Side-chain swaps in an antibody Fv against an AsnC/Lrp domain protein

The target was the transcription regulator AsnC/Lrp ligand binding domain-containing protein from a Candidatus Bathyarchaeota archaeon.

Target sequence: MRAYILVDIQPGRESDILTHLATVEGIVYADVVHGAFDLVVVLEGDPETIDKTIMRIRRLPYVKKTESMLSFHPTSWEELSYELSSGTMAKSRVERT

Starting Fv, numbered sequentially along each chain: VH: QVQLVQSGAELKKPGSSVKVSCKASGYNIADSVINWVKQAPGQGLEWIGRINLYFDETHYNQDFKDKATLTVDKSTNTAYMELSSLRSEDTAVYYCARRLFTRFADWGQGTLVTVSS VL: DIQMTQSPSTLSASVGDRVTITCKASENVGNTVSWYQQKPGKAPKLLIYGASTLQTGVPSRFSGSGSGTDFTLTISSLQPDDFATYYCGQKSYYSFTFGQGTKVEVK

Modelled complex:
Amino acid sequence: MRAYILVDIQPGRESDILTHLATVEGIVYADVVHGAFDLVVVLEGDPETIDKTIMRIRRLPYVKKTESMLSFHPTSWEELSYELSSGTMAKSRVERT
Amino acid sequence: QVQLVQSGAELKKPGSSVKVSCKASGYNIADSVINWVKQAPGQGLEWIGRINLYFDETHYNQDFKDKATLTVDKSTNTAYMELSSLRSEDTAVYYCARRLFTRFADWGQGTLVTVSS
Amino acid sequence: DIQMTQSPSTLSASVGDRVTITCKASENVGNTVSWYQQKPGKAPKLLIYGASTLQTGVPSRFSGSGSGTDFTLTISSLQPDDFATYYCGQKSYYSFTFGQGTKVEVK
């Protein structure tokens, strides 16, 4: 399972927080962004380790706010489109619901 | 300028122990995850375990939990790996490495431990 | 634990060849794969992380691809400096697993 965590931090602390994020076990990637949030953090793991990782991020110094977005189906749009056009995915989606 | 400098080669007898050091420079080891890797002669890389100093956590490969002990001395910026009850199959080069996210970005030069009777 | 299976174990190539090394994970690991180069008597050197991101200072002839279970390291035009052993590595939450290695040697 993959999760995308939007992180708002104290201004000017981007380098400090990236150093700490690099130590967090469930984090696979982080990027400095411009907008309503300061960082995008990508997590991979099962639901338990994702939750544990989110809780650790929230407790890091200079973290003000986080917003979590969970992905339960990491299939690419290209792969999914191929499967739907071949008819195999339509049956699978019915069985999954 | 991040550097990891390991202690020198060790020649040991079976049943003894050895403590390999890994001194960090260019960063504070307390904000790091130090991993240890074994490479037996002519063989591949095998992860031993890690010590996460930011969260005060240690995790071992199950195959090494009764063999290796990972510690740190923050005052000297040095990580340690102790191998106990040495046997001939413990003969290997041992590396320390700093983990960033999912990768080993910086490696020590390696320490050869030879166990012979 | 996750197993990483590399192939081939040994590869003979000439300078200028396109070299492809594969690594297969025993389960879906997303993109949590890295690639390392090791020369005799030297520590491993990081080449690729996040399956496809080139480490700073690594020549652009190296590239990585894949996600899920199947991963590939490619050297677009082999150079004399590229004769070495290559390892994939995978990080899970609790562990790190290496492939068994691929030796690239002179044909």

All structures and binding effects described here were computed, not measured.

1. The first mutant, VH p.Leu53Val in CDR-H2, was predicted to improve binding over the starting Fv. Neither the leucine nor the shorter, branched valine made a lasting contact with the target, so the contacts did not explain the gain. This mutant became the incumbent, the best design so far and the one on which the next swap was made.

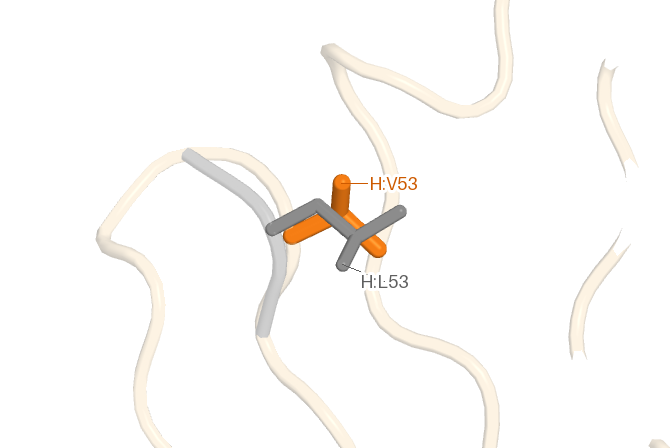
VH p.Leu53Val, with the old side chain gray and the new one orange; target residues, blue in close-ups, were too distant to draw. Dashes in these pictures mark polar contacts in a single prediction; some don't hold up in repeat predictions, and the text doesn't count them.

2. With VL p.Asn31Thr in CDR-L1, predicted binding was essentially unchanged. The asparagine had only grazed target Arg2, whereas the threonine formed a backbone hydrogen bond with target Glu44. Next door, however, VL Thr32 lost its packing against target Val28, so gain and loss may have cancelled. The incumbent stayed.

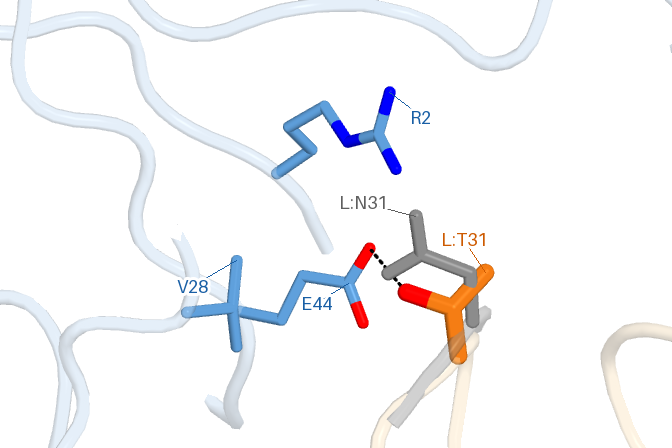
VL p.Asn31Thr beside target Arg2, Val28 and Glu44.

3. VH p.Arg103Tyr, in CDR-H3, gave a better predicted binder. Neither residue touched the target consistently, but nearby VH Leu100 now rested against target Ala22. Replacing a positive charge with a neutral aromatic ring may have helped indirectly, by settling the loop against that target helix. The swap joined VH Val53 in the incumbent.

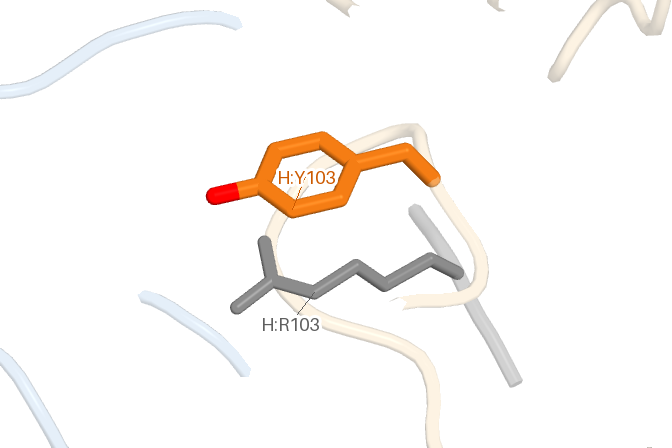
VH p.Arg103Tyr, with no target residue near enough to draw.

4. Next came VH p.Tyr54Asn in CDR-H2, and predicted binding was reduced. The tyrosine had lain across target His20, Thr23 and Leu60, while the asparagine kept only Thr23, to which it also hydrogen-bonded. Elsewhere, VL Tyr94 gained a hydrogen bond to target Lys52, and VH Glu57 came close to the like charge of target Glu25. The new bonds apparently could not replace the ring's broad coverage, and the swap was dropped.

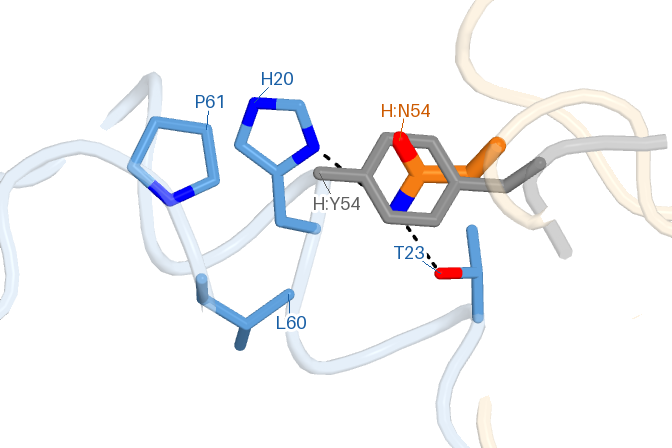
VH p.Tyr54Asn among target His20, Thr23, Leu60 and Pro61.

5. VH p.Phe101Ser, in CDR-H3, was predicted to impair binding severely. The phenylalanine had nestled among target Leu21, Ala22, Ile27 and Ala30, with a hydrogen bond between its backbone and that of Ala22. The mutant could not be placed reliably on the target, so its contacts were unknown. A small, polar serine presumably left this hydrophobic patch unfilled. The incumbent kept its phenylalanine.

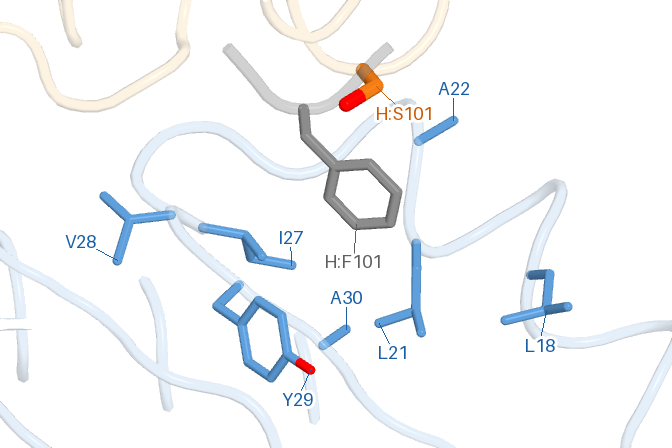
VH p.Phe101Ser with target residues including Leu21, Ala22, Ile27 and Ala30.

6. The CDR-H2 mutant VH p.Phe55Glu was a poorer predicted binder than the incumbent. The phenylalanine had leaned on target Val24 and Arg56. Glutamate still lay against Arg56 and added a salt bridge to it, but lost Val24. The charge pair seemed to be worth less here than the ring's nonpolar contact, and the swap was set aside.

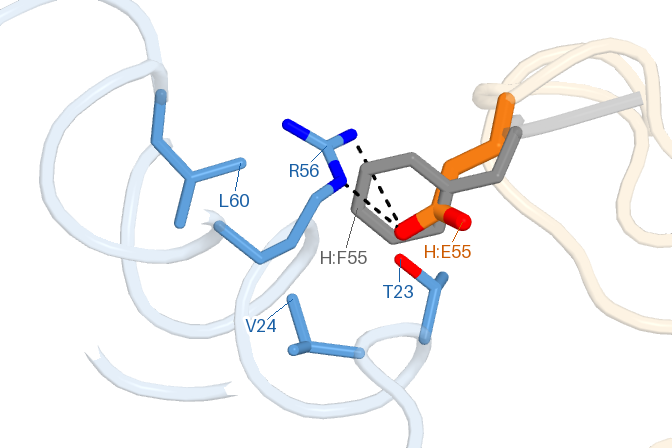
VH p.Phe55Glu near target Thr23, Val24, Arg56 and Leu60.

7. Predicted binding was reduced for VH p.Tyr54Ala + p.Phe55Leu, which replaced both neighbouring CDR-H2 rings. Alanine retained target Thr23 but gave up His20 and Leu60, and leucine retained target Arg56 but gave up Val24. VL Tyr94 again gained a hydrogen bond to target Lys52. Smaller hydrophobic residues probably lacked the necessary reach, though the cost could not be divided between the swaps. Neither was kept.

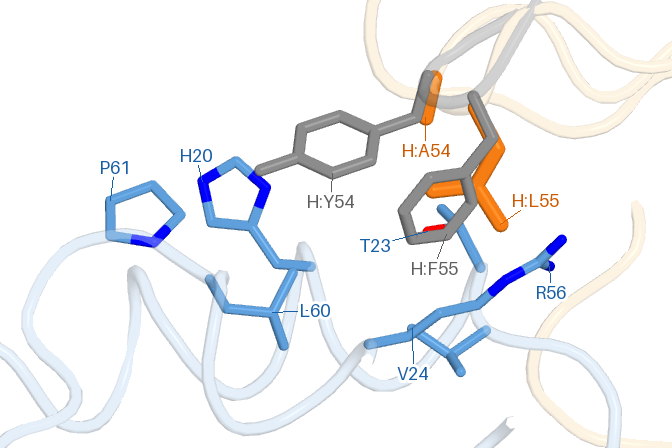
VH p.Tyr54Ala + p.Phe55Leu with target His20, Thr23, Val24, Arg56, Leu60 and Pro61.

8. In CDR-H1, VH p.Ser32Phe made a much poorer predicted binder. The serine had just brushed target Thr23, and the phenylalanine found no stable partner on the target, although VH Phe101 picked up a contact with target Tyr29. These changes did not account for so large a drop. The bulky ring may have disturbed the binder's own loops, and the serine stayed.

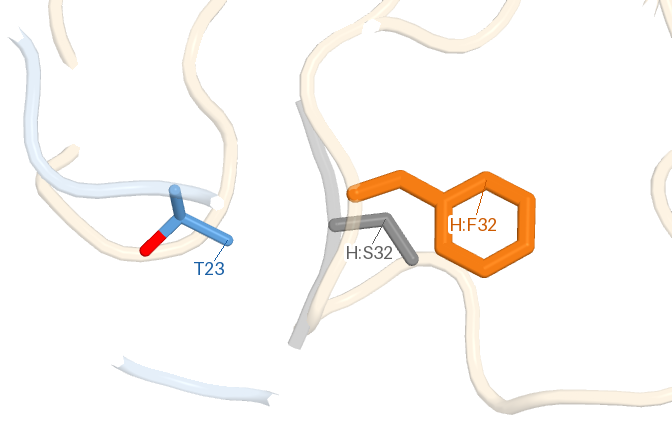
VH p.Ser32Phe next to target Thr23.

9. VH p.Tyr54Ser + p.Leu100Phe, spanning CDR-H2 and CDR-H3, was predicted to impair binding. The serine touched and hydrogen-bonded to target Thr23 but lost His20 and Leu60. The phenylalanine met target Ala22, as the leucine had, and VL Tyr93 gained a hydrogen bond to the backbone of target Glu25. Loss of the VH Tyr54 ring was a plausible cause, given mutant 4, but neither swap was tested alone. Both were discarded.

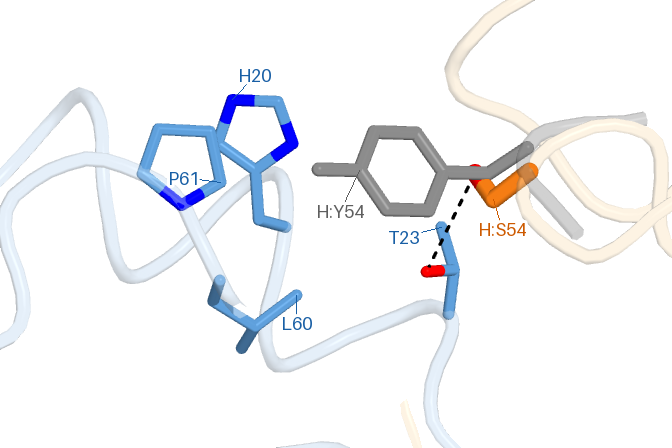
VH p.Tyr54Ser among target His20, Thr23, Leu60 and Pro61.

10. With VL p.Lys91Met in CDR-L3, predicted binding was sharply reduced. The lysine had formed a salt bridge with Glu25, in a target loop, and the mutant yielded no trustworthy model of the complex. Methionine offered similar length without the charge, which suggested that the positive charge was what mattered. The lysine remained in the incumbent.

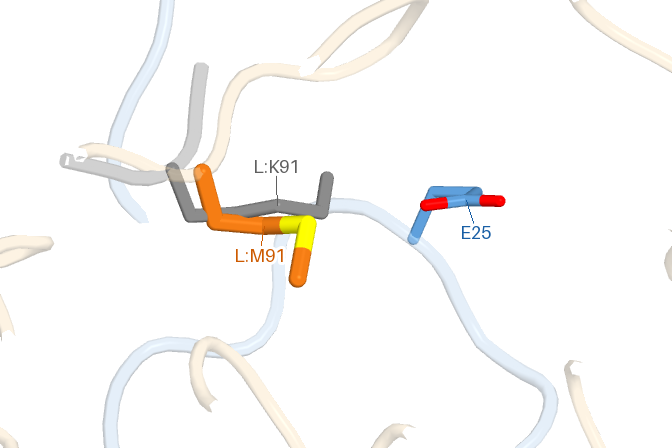
VL p.Lys91Met beside target Glu25.

11. Back in CDR-H2, VH p.Glu57Ile was predicted to impair binding greatly. The glutamate's salt bridge with target Arg56 gave way to a glancing contact from isoleucine. In addition, VH Tyr54 came away from target Thr23, and VH Phe101 from target Leu21. The charge pair may therefore have helped seat the surrounding interface. The swap was rejected.

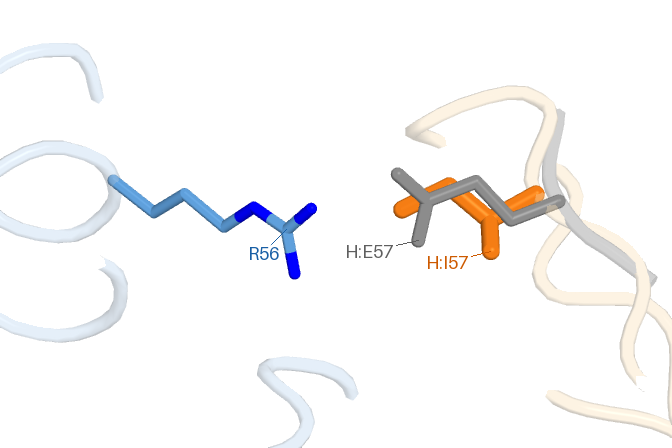
VH p.Glu57Ile beside target Arg56.

12. A far poorer predicted binder came from VH p.Phe101Arg in CDR-H3. The phenylalanine had covered target Leu21, Ala22, Ile27 and Ala30, and with arginine, as with serine, no dependable binding arrangement emerged. Size alone was apparently not enough, since burying a charge in this nonpolar patch would be costly. The incumbent stood.

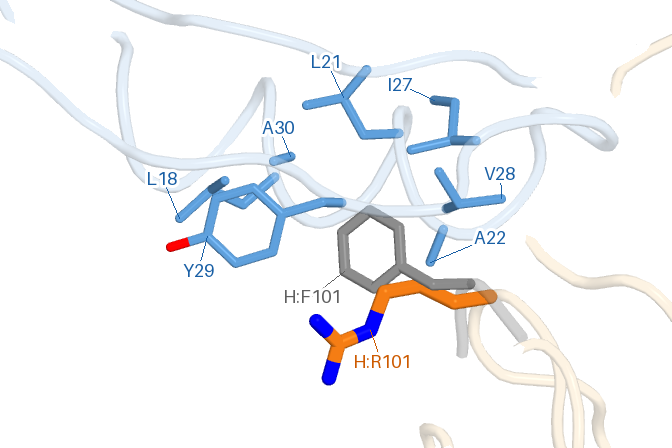
VH p.Phe101Arg with target residues including Leu21, Ala22, Ile27 and Ala30.

13. For VL p.Asn28Lys + p.Asn31Thr, both in CDR-L1, predicted binding was improved. VL position 28 had no persistent target contact before or after. VL Thr31 traded the asparagine's faint contacts with target Arg2 and Val28 for backbone and side-chain hydrogen bonds with target Glu44. Target Lys52 also gained packing from VL Tyr93 and a hydrogen bond from VL Tyr94. The threonine alone had been neutral in an earlier incumbent, so the gain could have reflected the lysine, the pairing or the changed background. Both swaps were carried forward.

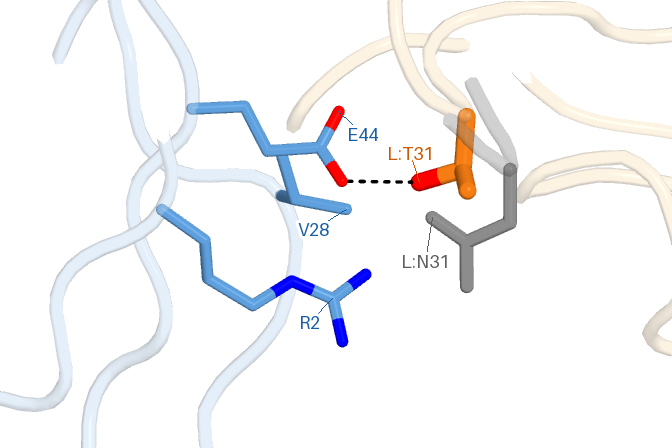
VL p.Asn31Thr with target Arg2, Val28 and Glu44.

14. Against this new incumbent, VH p.Tyr54Asn + VL p.Tyr93Leu was a poorer predicted binder. VH Tyr54 had hydrogen-bonded to target His20 and covered His20, Thr23 and Leu60, whereas asparagine merely skimmed His20 and Thr23. In CDR-L3, the leucine kept target Glu25 and Thr49 but lost Gly26 and Lys52. VL Tyr94 exchanged its bond to target Lys52 for packing against Glu25, and VH Arg99 gained a hydrogen bond to the backbone of target Ala22. Lost aromatic surface probably contributed, though the leucine's share was unresolved. Neither swap was retained.

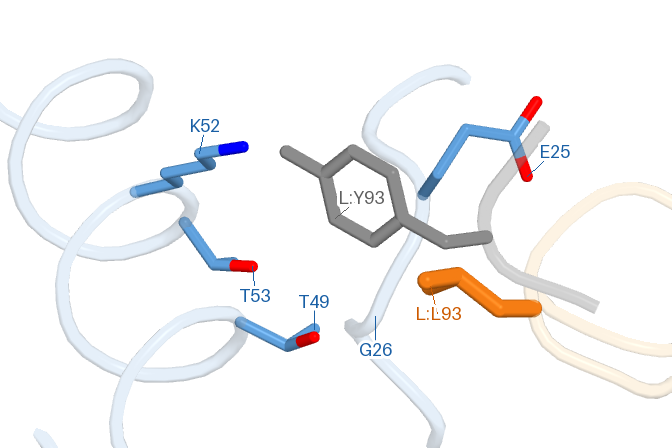
VL p.Tyr93Leu among target Glu25, Gly26, Thr49, Lys52 and Thr53.

15. VH p.Glu57Ser + VL p.Thr32Val, in CDR-H2 and CDR-L1, was predicted to impair binding severely. The serine lost the salt bridge to target Arg56 and made no regular target contact. The valine settled against target Val28, where the threonine had only grazed Val28 and Glu44. New hydrogen bonds ran from VH Arg99 to the target's Ala22 backbone, and from VL Tyr93 to the target's Glu25 backbone and Thr53. As in mutant 11, the missing salt bridge was a likely cause, although a cost from the valine could not be excluded. The incumbent was kept.

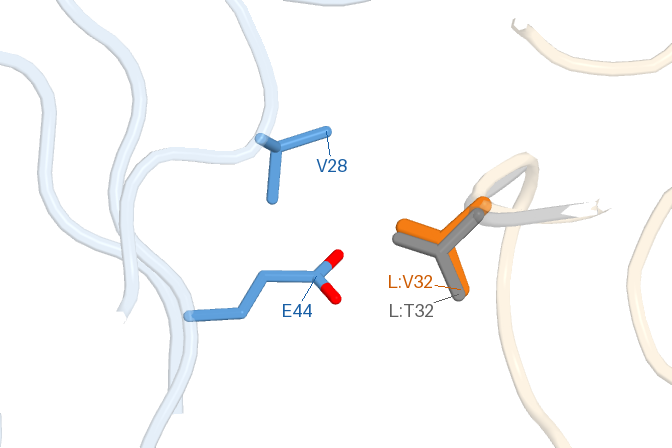
VL p.Thr32Val with target Val28 and Glu44, the old binder superimposed on the new pose.

The best design overall was mutant 13, carrying VH p.Leu53Val + p.Arg103Tyr and VL p.Asn28Lys + p.Asn31Thr. It was a far better predicted binder than the starting Fv, and its interface was modelled with confidence.

Final sequence: VH: QVQLVQSGAELKKPGSSVKVSCKASGYNIADSVINWVKQAPGQGLEWIGRINVYFDETHYNQDFKDKATLTVDKSTNTAYMELSSLRSEDTAVYYCARRLFTYFADWGQGTLVTVSS VL: DIQMTQSPSTLSASVGDRVTITCKASEKVGTTVSWYQQKPGKAPKLLIYGASTLQTGVPSRFSGSGSGTDFTLTISSLQPDDFATYYCGQKSYYSFTFGQGTKVEVK

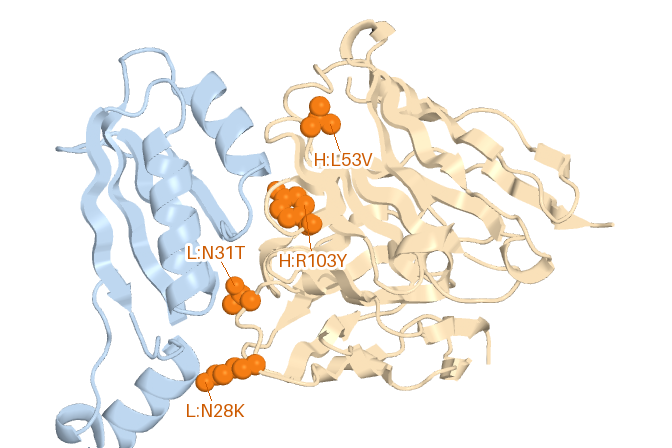
The whole final complex, with the target pale blue, the binder pale orange and the side chains that differed from the start as orange spheres.

Against this target, the predictions favored aromatic rings supported by complementary charges. VH Phe101 suited the hydrophobic patch around target Leu21, Ala22, Ile27 and Ala30. VH Tyr54 spanned target His20, Thr23 and Leu60, while VH Phe55 covered target Val24 and Arg56. The case for a ring at VL position 93 was less certain. The preferred charges were negative at VH position 57, facing target Arg56, and positive at VL position 91, facing target Glu25. That glutamate also paired with VH Arg50 and Arg99, which were never varied.

The predictions disfavored small or charged replacements for the VH rings, removal of the charge at VH position 57 or VL position 91, and a bulky ring at VH position 32. Extra hydrogen bonds did not rescue mutants that had lost one of these anchors. Predicted gains came with the anchors intact and swaps around them: valine at VH position 53, tyrosine at VH position 103, and VL Lys28 together with a VL Thr31 that hydrogen-bonded to target Glu44.